Changes to a nanobody directed at an Enterobacteriaceae nucleotidyl transferase domain

The target is a polymerase nucleotidyl transferase domain-containing protein from Enterobacteriaceae.

Target sequence: MMNLSVITEAVCDIILEHCLYGVRVYLFGSALKSIDEANDIDILIVGYVPDVILLRMKINKLQLILPIHLMIISDMEELELDFIENVGGRLLSF

Starting nanobody, numbered sequentially along the chain: QVQLQESGGGLVQAGGSLRLSCAASGTVYSIPNAGWYRQAPGKEREFVAAITRGGDTNYADSVKGRFTISRDNAKNTVYLQMNSLKPEDTAVYYCAVLDLDEGTGYERRYWGQGTQVTVSS

Modelled complex:
Amino acid sequence: MMNLSVITEAVCDIILEHCLYGVRVYLFGSALKSIDEANDIDILIVGYVPDVILLRMKINKLQLILPIHLMIISDMEELELDFIENVGGRLLSF
Amino acid sequence: QVQLQESGGGLVQAGGSLRLSCAASGTVYSIPNAGWYRQAPGKEREFVAAITRGGDTNYADSVKGRFTISRDNAKNTVYLQMNSLKPEDTAVYYCAVLDLDEGTGYERRYWGQGTQVTVSS
């Protein structure tokens, strides 16, 4: 049985180490509501991410049981859509 | 590039139903994150419903229990079933999707042109 908090902590550690300036990291999707019925773990990064390809490669190495679906949007896109609120995202880290 | 075509709007009496469709073309993936928004005259655009690529849904409080968002992956189409319509639901309804931009690795939003829904009392 996968421990959601261990996975999200590992994901956040990788993201925060990789990013130089403030990004916001959120959990959303079905894993937030029911881990037992989830097919993946949806993670949202809002902000500037240098070398996105490298970050995605680092995160991909954590996919042992459930795949991690990483979405990255700019601050401008979030302002336009209010995506976090509209999907009920849970803040993981600044 | 993603192109969106909305349809299904029209004039309906209060208490009636409509089903909006948003057909996506040019999408590399068949199940993007999608949503419906609406804008009434003189008001700002507001959120109505969202569906994630994994099928999780969320609704504005004003439509919860009356509207249902869904998708048909074979047709690459997102739907909004609107029941128990009220005059306050009168607006232009827009669909939006987030799709991965392979060049940047960021998600990019796309909007449809909108479809008018008018609910008479």

All structures and binding effects here are computed predictions, and none comes from an experiment.

The first mutant, L98→I in the binder's CDR3, outperforms the starting design in silico. Both side chains rest against the hydrophobic target residues M71, L81 and F83. Nearby, binder E107 gains a hydrogen bond to the backbone of target I72 while losing contact with I73, and the backbone of binder R109 gains one to target E77. The β-branched isoleucine may seat CDR3 more favorably on the same greasy patch. This mutant becomes the current lead.

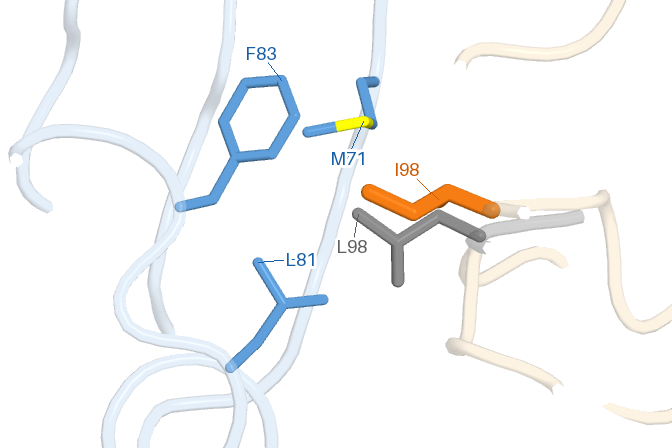
Binder change L98→I beside target M71, L81 and F83, with the old side chain in gray, the new one in orange and target residues in blue. Each close-up shows one of several predicted models, with close polar atoms joined by dashes; the discussion ignores those that don't recur across predictions.

Y106→G, also in CDR3, underperforms the current lead by a wide margin in silico. The tyrosine hydrogen-bonds to the backbone of target V49 and lies against V52, I72 and I73. Glycine has no side chain for either job and makes the loop more flexible, which probably explains why the mutant cannot be placed reliably on the target. Y106 is retained.

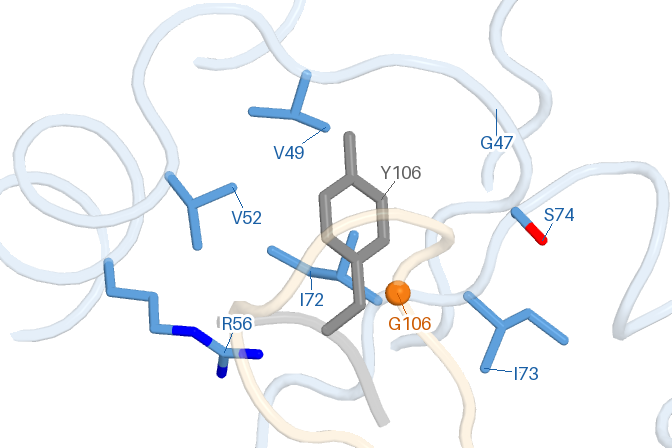
Y106→G, overlaid on the earlier design's pose, with target residues including V49, V52, I72 and I73.

In CDR2, D56→T also underperforms severely in silico. The aspartate sits against target G29 and S30 and forms a salt bridge with K33, whereas the mutant has no dependable binding pose. Threonine is neutral and branched, so either the missing charge or the altered shape could be responsible. The change is dropped.

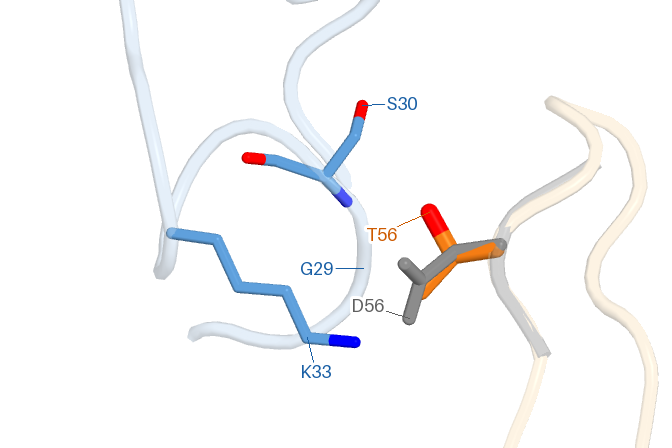
D56→T, overlaid on the earlier design's pose, near target G29, S30 and K33.

With D56→N, the binder again falls far below the current lead in silico and lacks a well-defined pose. Asparagine nearly matches aspartate in size and shape but cannot form the salt bridge to target K33. This points to the negative charge as the important property, and D56 stays.

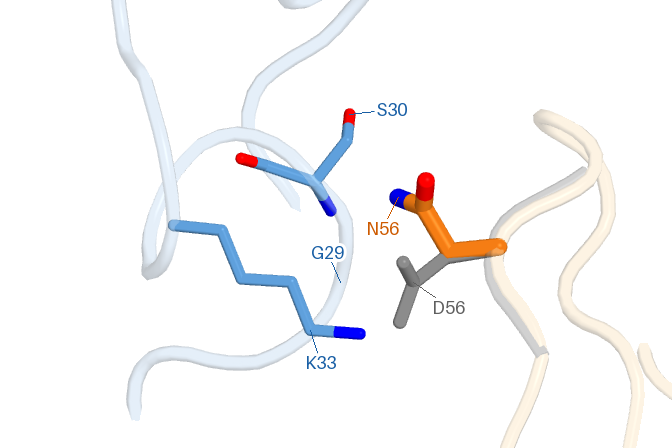
D56→N, overlaid on the earlier design's pose, near target G29, S30 and K33.

The neighboring CDR2 change T57→I makes no appreciable difference in silico. Threonine and isoleucine each only graze target K33, so the added hydrophobic bulk appears to have little to settle against. The current lead is unchanged.

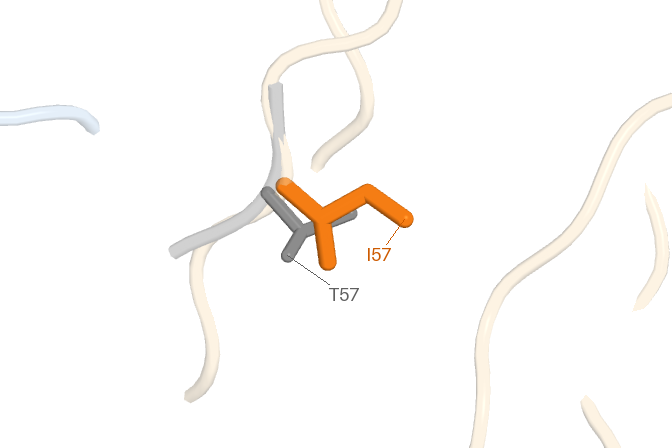
T57→I in the binder, with no target residue close enough to be drawn.

Shortening a CDR3 acid with E107→D yields a mutant that outperforms the current lead in silico. Both residues form a salt bridge with target R56, lie against M71, and hydrogen-bond to the backbone of I72 through main chain and side chain alike. The contacts therefore do not explain the gain, although the shorter aspartate may hold the same arrangement with less loss of flexibility. The current lead now carries I98 and D107.

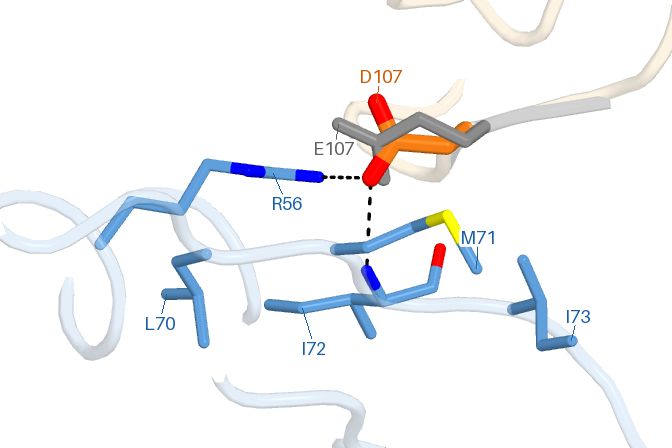
E107→D beside target R56, M71 and I72.

R109→A, further along CDR3, outperforms this current lead in silico. The arginine formed salt bridges with target E77 and E80 in the starting design, but these are already absent from the current lead. Alanine gives up a hydrogen bond to the backbone of E80 while keeping the main-chain bond to E77 and the contact with L81.

The binder's framework gains contacts at the same time: Y37 hydrogen-bonds to the backbone of target L81, and W111 both touches and hydrogen-bonds to E80. Removing the long side chain plausibly lets these aromatic residues approach the target helix. A109 joins I98 and D107 in the current lead.

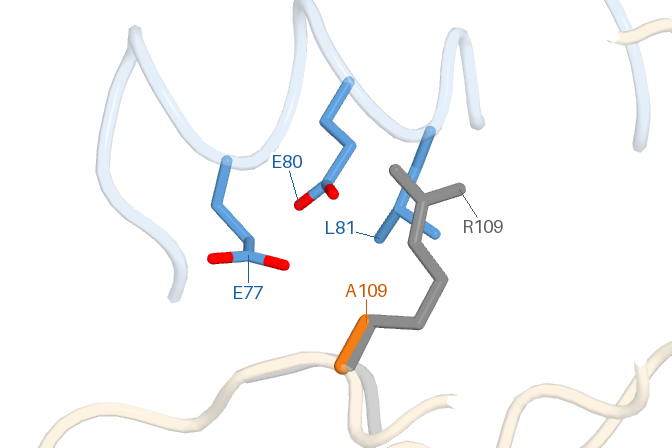
R109→A beside target E77, E80 and L81.

The CDR2 mutant N58→D underperforms heavily in silico. Asparagine rests on target V87 and hydrogen-bonds to its backbone. Aspartate keeps the contact but loses the bond, and a new bond from binder D56 to the backbone of target S30 does not compensate. A carboxylate cannot donate a hydrogen bond as the amide does, and its charge is likely unwelcome against a valine and nearby backbone carbonyls. N58 is kept.

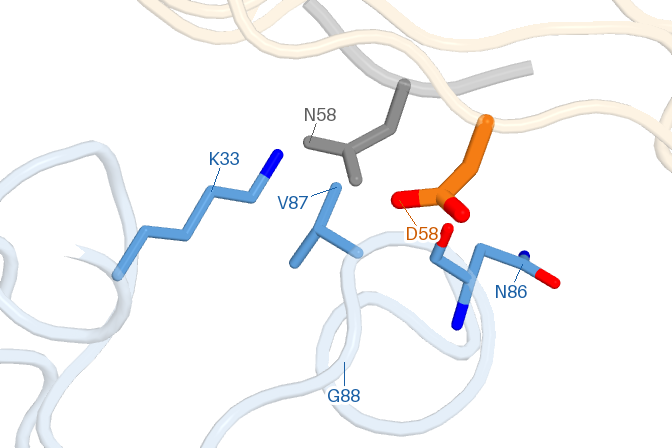
N58→D near target K33, N86, V87 and G88.

Y29→N in CDR1 performs on a par with the current lead in silico. The tyrosine only brushes target R56 and L70, and the asparagine makes no persistent contact, suggesting that the ring contributes little. Binder D56 also trades its salt bridge with target K33 for a hydrogen bond to the S30 backbone, so the aspartate's value may not rest on that bridge alone. The change is not carried forward.

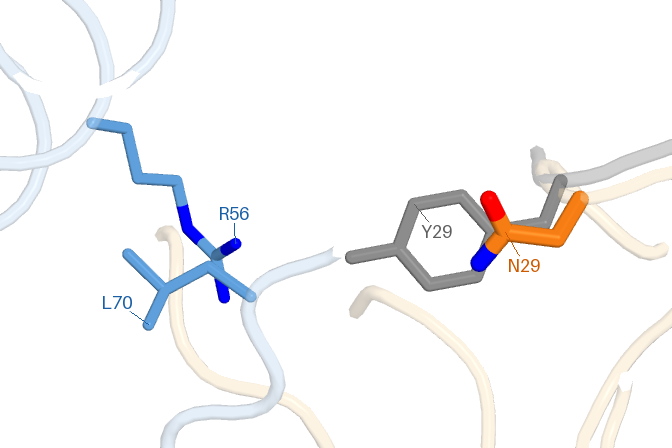
Y29→N near target R56 and L70.

Back in CDR3, Y106→S underperforms by a large margin in silico. Serine retains a hydroxyl but loses the hydrogen bond to target V49 and makes only glancing contact with V52, R56 and I72. Elsewhere, binder D56 loses target K33 and binder W111 no longer rests on E80. New contacts, including binder N33 on target F83 and a salt bridge from binder R53 to target D42, do not offset these losses. Together with the glycine mutant, this suggests that the site needs the bulk and reach of the ring, and Y106 remains.

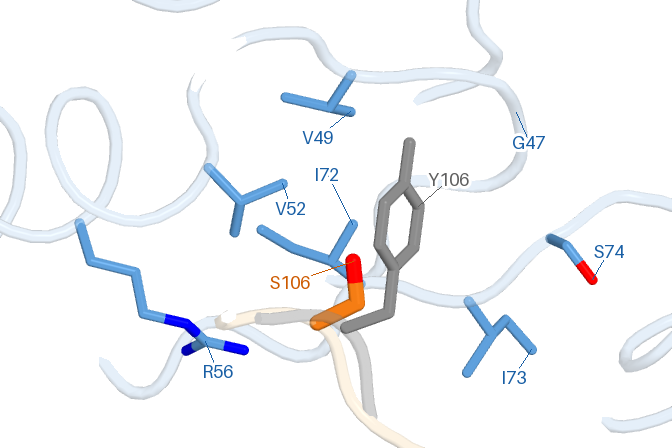
Y106→S with target residues including V49, V52, R56, I72 and I73.

Reversing the CDR2 charge with D56→K gives a mutant that greatly underperforms in silico. In the current lead, the aspartate contacts target G29 and pairs with K33. Lysine would bring a longer, positive side chain up to that lysine, and no trustworthy pose emerges. The results for threonine, asparagine and lysine all fit a preference for an acid here, so D56 stays.

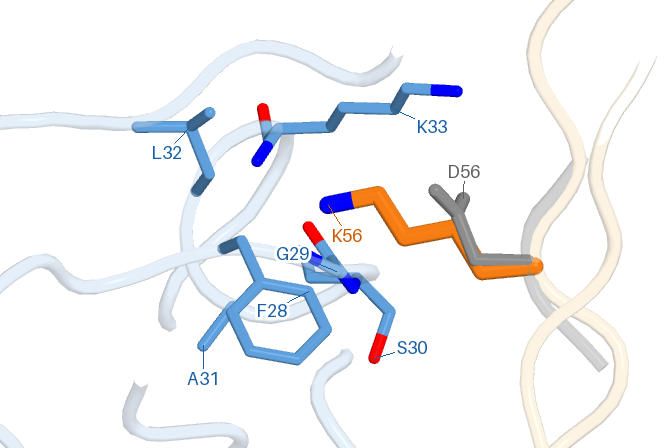
D56→K, overlaid on the earlier design's pose, beside the target segment from F28 to K33.

The conservative CDR3 change R108→K leaves performance essentially level in silico. Both side chains are positive, and both only skim target E77, so the interface appears indifferent to the choice between them. The current lead keeps R108.

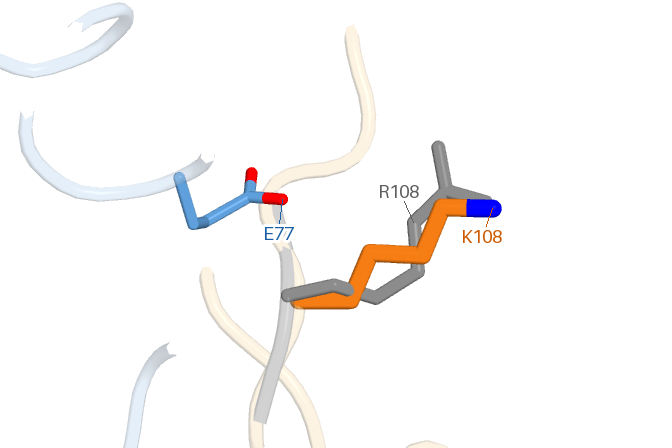
R108→K near target E77.

D107→Y in CDR3 underperforms sharply in silico. Tyrosine preserves the main-chain bond to target I72 and the contact with M71, and it adds packing and a hydrogen bond with H69. However, it forfeits the salt bridge to R56 and the side-chain bond to the I72 backbone. CDR2 contacts also rearrange, with binder R53 pairing with target D42 while binder N58 loses V87. The ring seems both to remove a useful charge and to disturb the fit, and the change is discarded.

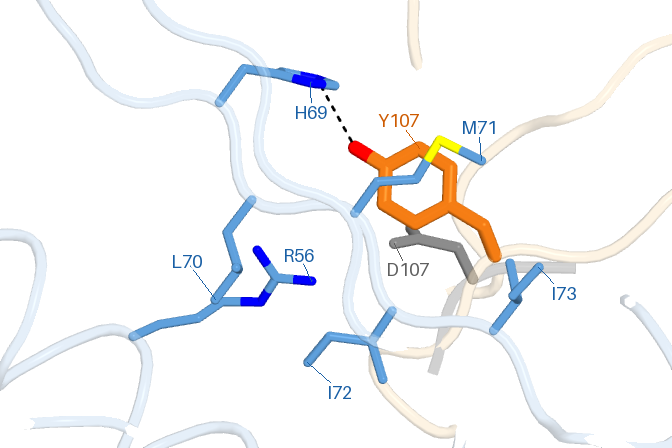
D107→Y beside target R56, H69, M71 and I72.

T57→Q in CDR2 neither outperforms nor underperforms the current lead in silico. The faint contact between threonine and target K33 disappears, and glutamine finds no lasting partner. As with isoleucine, the side chain at this position seems to matter little, and T57 is left in place.

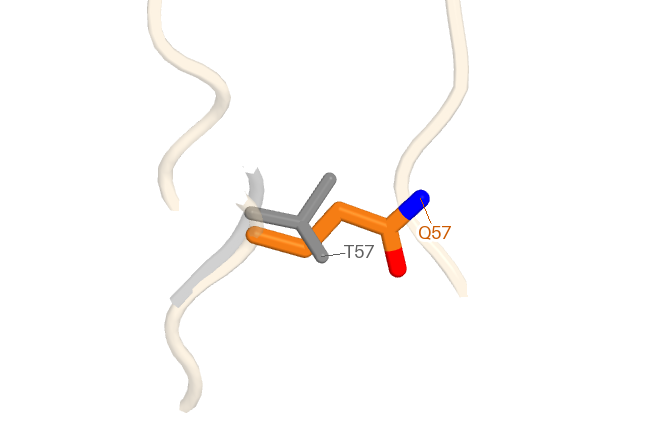
T57→Q in the binder, with no target residue near enough to be shown.

Another CDR2 mutant, A50→G, roughly matches the current lead in silico. Removing the methyl group ends a marginal contact with target V87, and binder N58 loses its hydrogen bond to the V87 backbone. Because that loss is tolerated here, the penalty for N58→D probably owes more to the introduced charge than to the missing bond. A50 is retained.

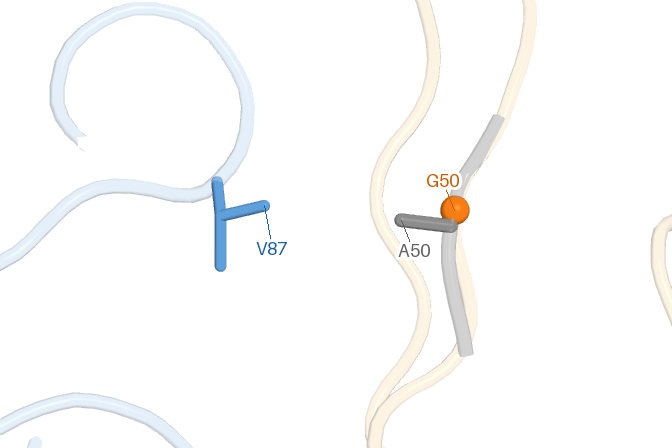
A50→G near target V87.

The CDR3 change T104→K underperforms in silico. Both threonine and lysine lie at the fringe of the interface, in slight contact with target V52, so the contacts do not account for the decline. A positive charge may be unfavorable on a loop that approaches target R56, but this is conjecture. The current lead keeps T104.

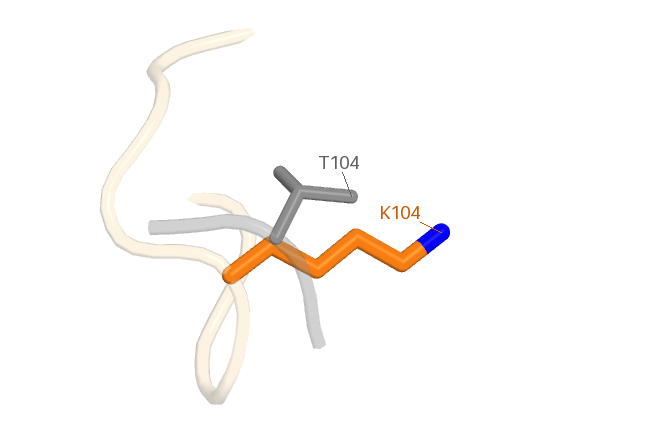
T104→K in the binder, with no target residue close enough to be drawn.

For D107→S in CDR3, the result is an underperformance in silico, though a milder one than with tyrosine. Serine keeps only the main-chain bond to target I72, losing the R56 salt bridge, the M71 contact and the side-chain bond to I72. As in the tyrosine mutant, binder R53 pairs with target D42 and binder N58 loses V87. Across the residues tried, this position appears to favor an acid, preferably a short one, and D107 stays.

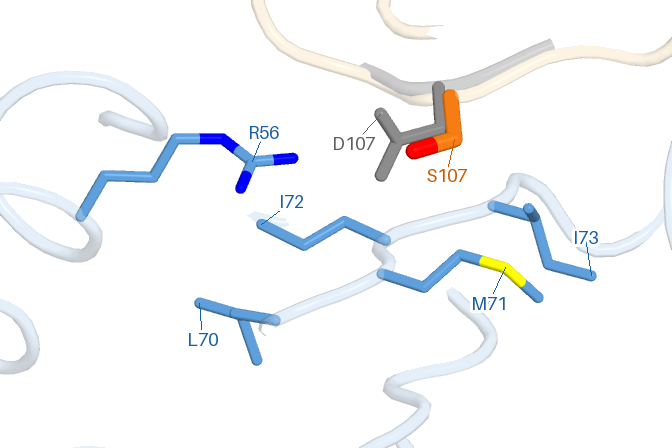
D107→S beside target R56, M71 and I72.

E102→R reverses a charge in CDR3 yet performs about the same as the current lead in silico. Neither side chain makes sustained contact with the target, which probably explains the tolerance. The change is not adopted.

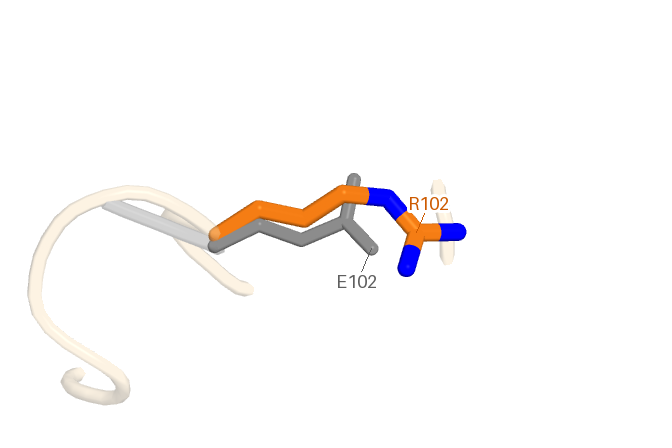
E102→R in the binder, with no target residue near enough to be shown.

The best design overall combines L98→I, E107→D and R109→A. It far outperforms the starting design in silico, and its interface is predicted with confidence.

Final nanobody sequence: QVQLQESGGGLVQAGGSLRLSCAASGTVYSIPNAGWYRQAPGKEREFVAAITRGGDTNYADSVKGRFTISRDNAKNTVYLQMNSLKPEDTAVYYCAVIDLDEGTGYDRAYWGQGTQVTVSS

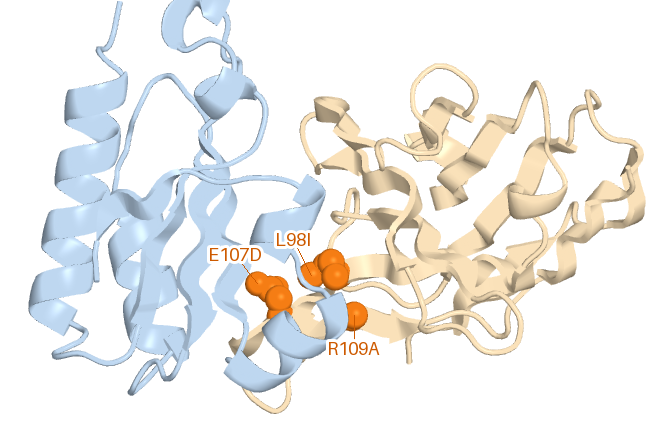
The whole final complex, with the target in pale blue, the binder in pale orange and the side chains that differ from the start as orange spheres.

Against this target, the predictions favor a CDR3 that combines hydrophobic packing with a well-placed acid. Isoleucine at binder position 98 covers target M71 and L81, and tyrosine at 106 lies on V52, I72 and I73 while bonding to the V49 backbone. Aspartate at 107 pairs with target R56 and bonds to the I72 backbone. Alanine at 109 appears to leave room for framework Y37 and W111 to engage target L81 and E80.

In CDR2, the predictions favor aspartate at 56, near target K33, and a neutral amide at 58, against V87. Binder F47, T52 and R53 also contact target N86, F28 and H69, respectively, but were not varied. Positions 29, 50, 57, 102 and 108 tolerate the changes tried without a predicted gain. The computed results argue against a small residue at 106, loss of the acid at 56 or 107, an acid at 58, and lysine at 104.